Student: The target is shikimate kinase: MVADTRNLVFIGMPGSGKSTVGVLVAKRLGLGFVDTDLLIQQEAERTLQDIVDQDGYVALRQIEEQVLLGLDVQGQVISTGGSAVYSAEAMKHLKTNGTVVFLDIPLQCVIERIGDYSLRGISRRPDQSLSDLFDERFALYTQYADLTIQGEGMNQDQVCEAVITGLGA

The starting minibinder is: MSEEEWELLVRLGRGMRRLGEERLEEIFDYLEKARENPGEAEYLKQAAEVVREFIESLEKLERAIEEAAERVRRQ

Backbone model:
Amino acid sequence: MVADTRNLVFIGMPGSGKSTVGVLVAKRLGLGFVDTDLLIQQEAERTLQDIVDQDGYVALRQIEEQVLLGLDVQGQVISTGGSAVYSAEAMKHLKTNGTVVFLDIPLQCVIERIGDYSLRGISRRPDQSLSDLFDERFALYTQYADLTIQGEGMNQDQVCEAVITGLGA
Amino acid sequence: MSEEEWELLVRLGRGMRRLGEERLEEIFDYLEKARENPGEAEYLKQAAEVVREFIESLEKLERAIEEAAERVRRQ
């Protein structure tokens, strides 16, 4: 892969398909793939859930920010955690050599795909409903997105094709 | 404007309401911490950074509303 190829940065709610669609897009375009949740876990030597349970959601966001600010990669599809958009500095860094793609799915789809919403490495205030989090993050995803794919009614291949089409031209 | 375009604009407004509630709470919390620690400037700096971030979000909302207003005017 050419070393000076821009990155594709996927943002969106948990369950939006960032990693799955990201791998499909990477295969189609001959790019590499980075899952930042895995990098966070390696840096912290803990799962995302353990970080939230032990240190709280603010600590998780701080670790995530440092991991994102430390990324110096090219030609990658970067799948970010759902809370990456809370760091203006991290997002500015990622946009320097990357196109930000927002995978937008309905709240009902997020609920169905997450399952246990009491869960699992989601960086949110303890008293915040998933619906409130969804609305809050939509404002941030929209703020940073260069390309938004509305994935309602689409399977993963259709979302992948929509991403590639949207990048063209 | 289509109904889809209206729905997206209203979603953005609703999202900004929720984001604003969080940002104002963060600012208040930092100001309370600053009052409790009057010799330390860091809490005030953190409060100012939250304000700056929220201003950036509001500028994006302003642009979206202005673009929508232009579309309505052309109809």
């Amino acid at each position: 892969m050419v070393a000076d190829t821009r990155n594709l940065v996927f943002i969106g709610m948990p369950g939006s398909g960032k990693s799955t669609v990201g791998v499909l897009v990477a295969k189609r375009l001959g790019l590499g793939f980075v899952d930042t949740d895995l990098l966070i876990q390696q840096e912290a030597e803990r799962t995302l859930q353990d970080i939230v349970d032990q240190d709280g959601y603010v600590a998780l966001r701080q670790i995530e920010e440092q991991v994102l600010l430390g990324l110096d990669v090219q030609g990658q599809v970067i799948s970010t955690g759902g809370s990456a958009v809370y760091s203006a500095e991290a997002m500015k860094h990622l946009k320097t050599n990357g196109t930000v793609v927002f995978l937008d799915i309905p709240l009902q789809c997020v609920i169905e795909r997450i399952g246990d919403y009491s869960l699992r490495g989601i960086s949110r205030r303890p008293d915040q409903s998933l619906s409130d989090l969804f609305d809050e993050r939509f404002a941030l995803y929209t703020q940073y997105a260069d390309l938004t794919i509305q994935g309602e009614g689409m399977n993963q291949d259709q979302v992948c094709e929509a991403v590639i089409t949207g990048l063209g031209a | 404007m289509s109904e889809e375009e209206w729905e997206l604009l209203v979603r953005l407004g609703r999202g900004m309401r929720r984001l604003g509630e969080e940002r104002l709470e963060e600012i208040f919390d930092y100001l309370e911490k600053a009052r409790e620690n009057p010799g330390e400037a860091e809490y005030l700096k953190q409060a100012a950074e939250v304000v700056r971030e929220f201003i950036e979000s509001l500028e994006k909302l302003e642009r979206a509303i202005e673009e929508a207003a232009e579309r309505v005017r052309r109809q």

All structures and effects here come from comparing computed predictions, not from measurements.

Does the binder's Leu8Lys variant show enhanced predicted affinity over the start, our first template?

Tutor: No, predicted affinity is diminished. Leu8 grazes the target's Phe138 and Gln150, and with lysine the binder has no reliable placement. A charge may be unwelcome beside that aromatic ring.

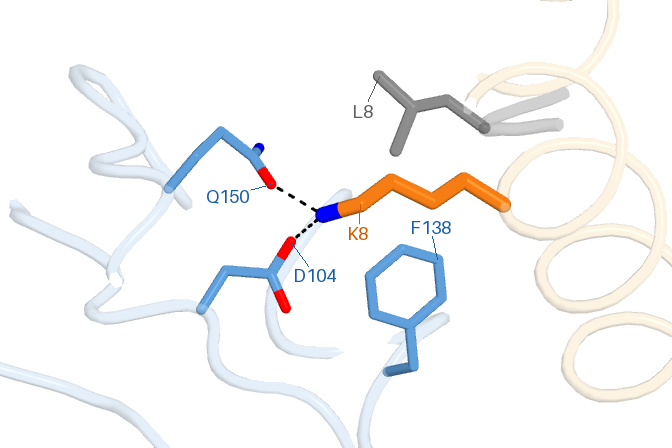
Leu8Lys, with the old side chain gray, the new one orange, and target residues Asp104, Phe138 and Gln150 blue. Here and below, any dashes link polar atoms that lie close in one sampled model; the text follows the consensus of the predictions, so the two can differ.

Student: So if I introduce Met16Tyr, does predicted binding go down?

Tutor: No, it is expected to hold steady. Tyrosine keeps methionine's contact with target Ala139 and adds a hydrogen bond to Gln143, without evident benefit. The template stays.

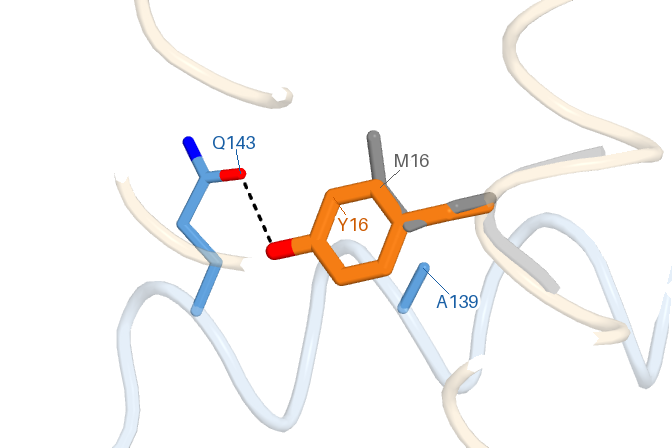
Met16Tyr beside target Ala139 and Gln143.

Student: Would Arg11Val/Met16His be expected to outcompete the template?

Tutor: No, it is predicted to lose. Arg11 forms a salt bridge with target Asp104 and leans on Phe138, while Met16 covers Ala139. The candidate's pose is uncertain. Valine cannot make that bridge, though histidine may share the blame.

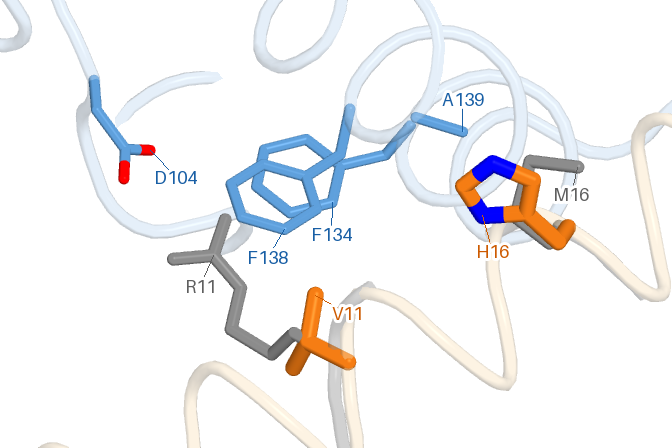
Arg11Val/Met16His overlaid on the template's pose, with target Asp104, Phe134, Phe138 and Ala139.

Student: What verdict would you give Leu12Asp?

Tutor: Unfavourable; modelled binding goes down. Leu12 rests against target Thr142, and no clear pose emerges with aspartate, probably because a short, charged group replaces hydrophobic packing.

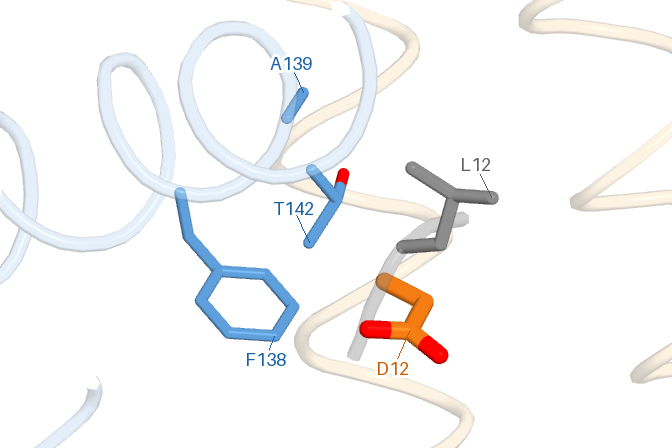
Leu12Asp near target Phe138, Ala139 and Thr142.

Student: Does Arg23Ile/Lys60Leu show enhanced computed affinity?

Tutor: No, computed affinity is diminished. Arg23 brushes target Tyr86 and Leu140, and Lys60, on the binder's second helix, lies against Gln143. With both made hydrophobic, the placement becomes doubtful, and their effects cannot be separated.

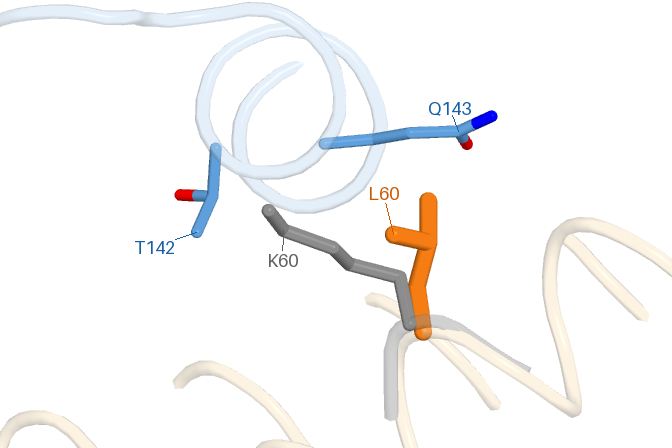
Lys60Leu overlaid on the template's pose, with target Thr142 and Gln143.

Student: If I introduce Leu19Ser, does modelled binding go down?

Tutor: Yes, it is predicted to drop. Leu19 nestles against target Glu136 and Leu140, whereas the serine candidate has no dependable pose. Serine is probably too small and polar to cover that patch.

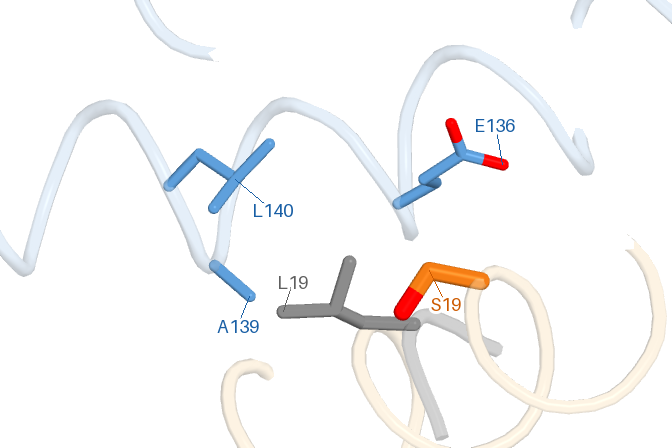
Leu19Ser beside target Glu136, Ala139 and Leu140.

Student: Would Leu8Val/Leu12Met outcompete the template in the predictions?

Tutor: No, it would be expected to lose. Leu8 skims target Phe138 and Gln150, and Leu12 meets Thr142. Both replacements are hydrophobic, yet the pose is unresolved, suggesting that shape matters at one or both positions.

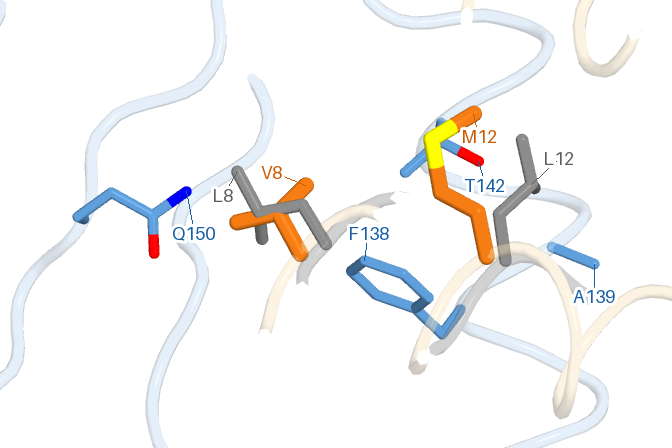
Leu8Val/Leu12Met near target Phe138, Ala139, Thr142 and Gln150.

Student: What is your verdict on Gly15Phe?

Tutor: Unfavourable; predicted binding falls. Gly15 lightly contacts the target helix at Asp135, Glu136 and Ala139. The candidate cannot be placed reliably, perhaps because a ring has no room between the helices.

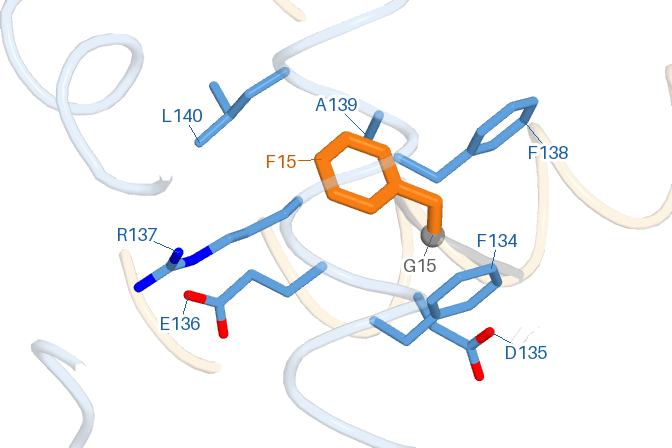
Gly15Phe overlaid on the template's pose, with target Phe134 through Leu140.

Student: Does Glu25Trp show enhanced predicted affinity?

Tutor: Yes, predicted affinity is greatly enhanced. Glu25 only grazes target Arg125, and tryptophan only grazes Arg125 and Tyr57, which hardly explains the gain. The benefit may be indirect: binder Glu22 gains a hydrogen bond to target Tyr57, while binder Arg23 settles against target Tyr86 and hydrogen-bonds to its backbone. This becomes the template.

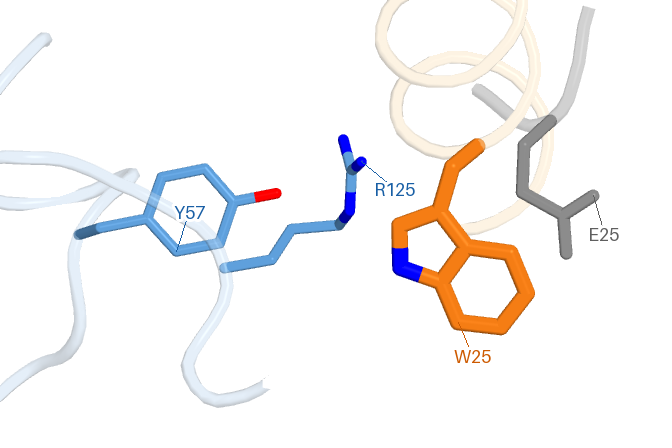
Glu25Trp beside target Tyr57 and Arg125.

Student: So if I add Gly15Ala/Glu49Ala, does predicted binding go down?

Tutor: Yes, it drops sharply in the prediction, leaving no trustworthy pose. Removing Glu49 should ease repulsion from target Glu89, so crowding at binder position 15, facing the target helix, seems the likelier cause, though neither mutation appears alone.

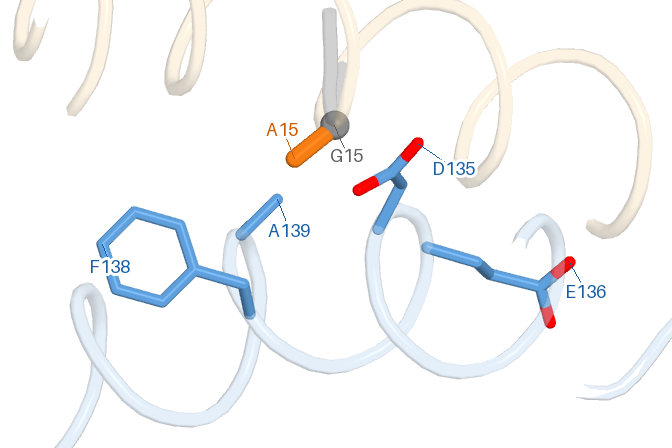
Gly15Ala overlaid on the template's pose, with target Asp135, Glu136, Phe138 and Ala139.

Student: Would Arg23Phe/Lys60Arg be expected to outcompete the template?

Tutor: No, it is predicted to lose heavily. Phenylalanine cannot reproduce Arg23's hydrogen bond to the backbone of target Tyr86, and arginine may fit target Gln143 less well than Lys60 does. With the pose uncertain, either could be responsible.

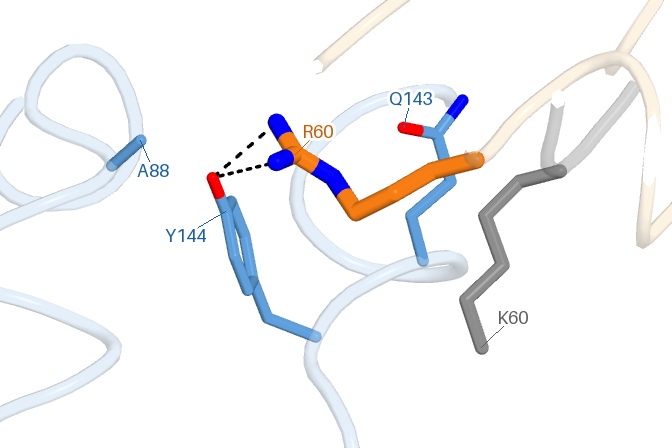
Lys60Arg near target Ala88, Gln143 and Tyr144.

Student: What verdict would you give Arg18Asn/Leu19Asn?

Tutor: Strongly unfavourable; computed binding plunges. Arg18 lies along target Asp132 and Glu136, forming a salt bridge with the former, and Leu19 covers Glu136 and Leu140. No convincing pose remains, plausibly because asparagines supply neither the charge nor the hydrophobic surface.

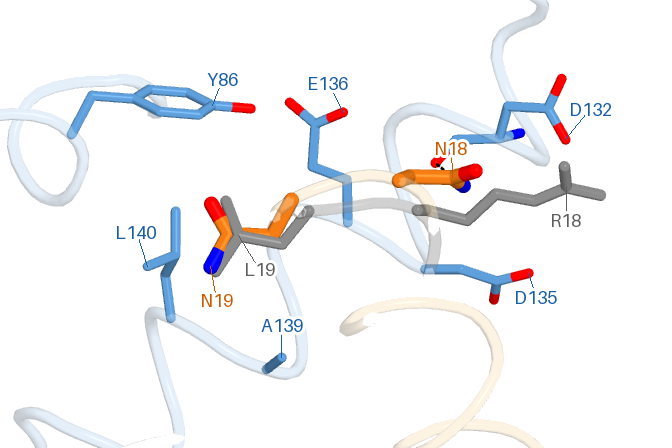
Arg18Asn/Leu19Asn with target Tyr86, Asp132, Asp135, Glu136, Ala139 and Leu140.

Student: Does Leu8Arg show enhanced modelled affinity?

Tutor: No, modelled affinity is diminished. In this template Leu8 sits against target Phe138, whereas arginine merely skims Phe138 and Gln150. Binder Trp25 gains packing with target Tyr57, apparently without compensating. As with lysine, charge seems a poor substitute for leucine.

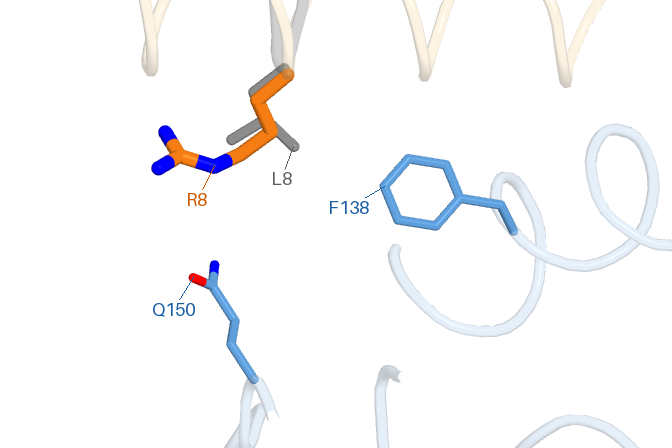
Leu8Arg beside target Phe138 and Gln150.

Student: If I introduce Gly15Glu/Arg23Thr, does computed binding go down?

Tutor: Yes, a steep drop is predicted, with no settled pose. Glutamate would bring bulk and negative charge beside target Asp135 and Glu136, while threonine probably cannot reach target Tyr86 as Arg23 does. Both could contribute.

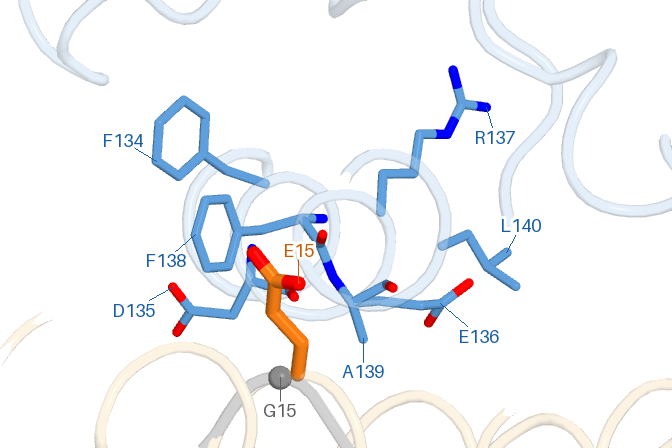
Gly15Glu overlaid on the template's pose, with target Phe134 through Leu140.

Student: Would Glu53Leu outcompete the template in the predictions?

Tutor: No, it is expected to lose by a wide margin. Leucine removes a like charge near target Glu65 and still contacts Ala88, but gives up Glu53's hydrogen bond to that alanine's backbone. Binder Arg23 also loses its hold on target Tyr86. These losses seem to outweigh Arg18's added packing with target Asp135 and Lys60's new hydrogen bond to the backbone of target Gln143.

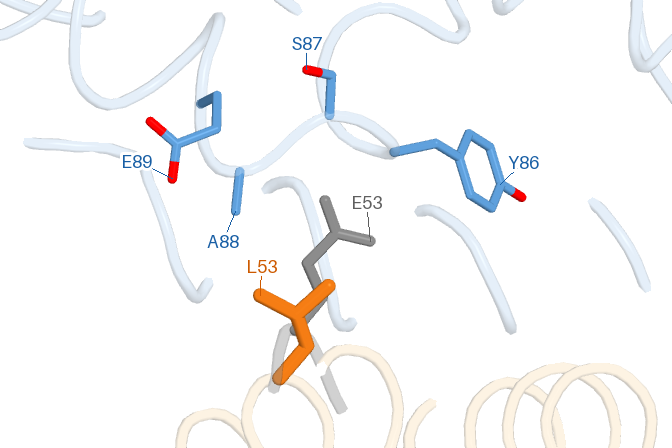
Glu53Leu near target Tyr86, Ser87, Ala88 and Glu89.

Student: What is your verdict on Glu53Leu/Lys60Phe?

Tutor: Favourable; predicted binding goes up. Phe60 spreads across target Thr142 and Gln143, where lysine met only Gln143, and Leu53 now just brushes Ala88. Binder Arg18 gains packing with target Asp135, although Leu8 loosens from target Phe138 and Glu22 loses its bonds to target Tyr57 and Arg61. Since Glu53Leu alone does badly, Phe60 appears to drive the gain in this background, perhaps through its broad ring. Both mutations enter the template.

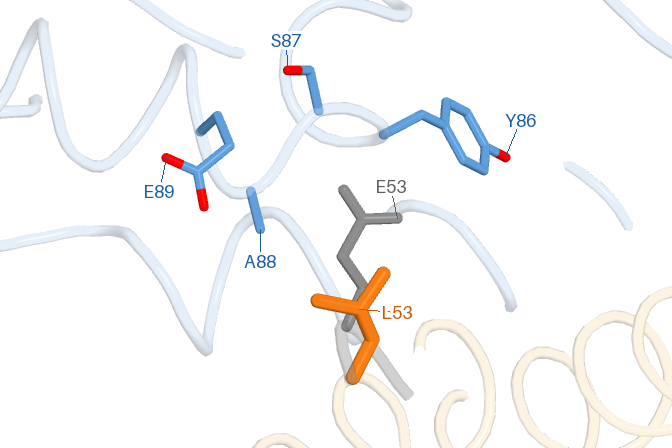
Glu53Leu in the double mutant, with target Tyr86, Ser87, Ala88 and Glu89.

Student: Does Glu22Ser/Trp25Glu show enhanced predicted affinity over that template?

Tutor: Yes, predicted affinity is enhanced. Glu22 forms a salt bridge with target Arg125 but sits against the like-charged Glu136, and Trp25 by now has no stable contact. Ser22 hydrogen-bonds to both target residues, while the restored Glu25 takes over the bridge. Together they plausibly keep the attraction and shed the repulsion, and both are kept.

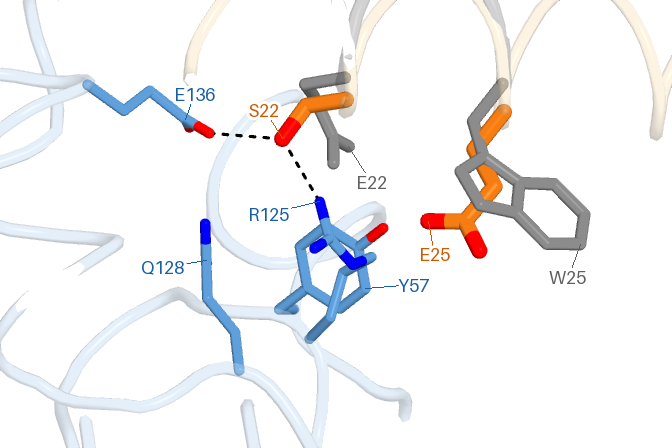
Glu22Ser/Trp25Glu with target Tyr57, Arg125, Gln128 and Glu136.

Student: Which design is best overall?

Tutor: That last candidate, predicted to bind far better than the start, with a confidently modelled interface. Its net mutations are Glu22Ser/Glu53Leu/Lys60Phe.

Its sequence is: MSEEEWELLVRLGRGMRRLGESRLEEIFDYLEKARENPGEAEYLKQAAEVVRLFIESLEFLERAIEEAAERVRRQ

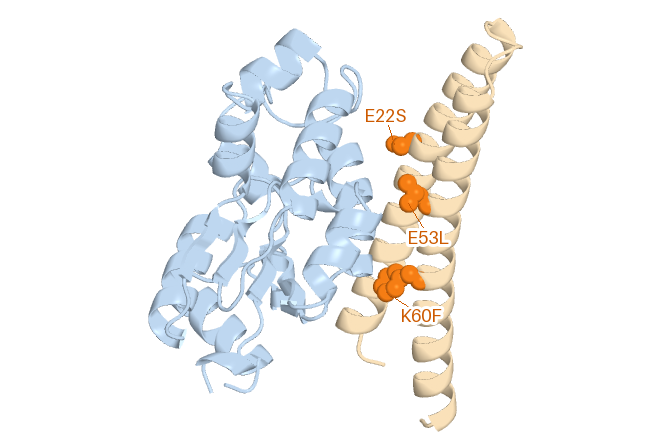
The final complex, with the target pale blue, the binder pale orange and side chains that differ from the start as orange spheres.

Student: What does this target want from a binder?

Tutor: The predictions favour a first helix lying along the target's helix from Asp132 to Gln143. Binder Arg11 and Arg18 supply long, positive side chains for target Asp104 and Asp132. Binder Leu12 and Leu19 provide hydrophobic packing around target Ala139, Thr142, Glu136 and Leu140, and position 16 accepts methionine or tyrosine.

Near target Arg125 and Glu136, they favour a small polar residue at binder position 22 paired with an acidic one at 25. On the second helix, Ser57 hydrogen-bonds to target Gln143, and an aromatic ring at 60 covers Thr142 and Gln143.

They also favour keeping binder Gly15 and Arg23, although Arg23 is only ever changed alongside another residue. They argue against bulk at 15, positive charge at 8, aspartate at 12, small polar residues at 19, and Leu53 without Phe60.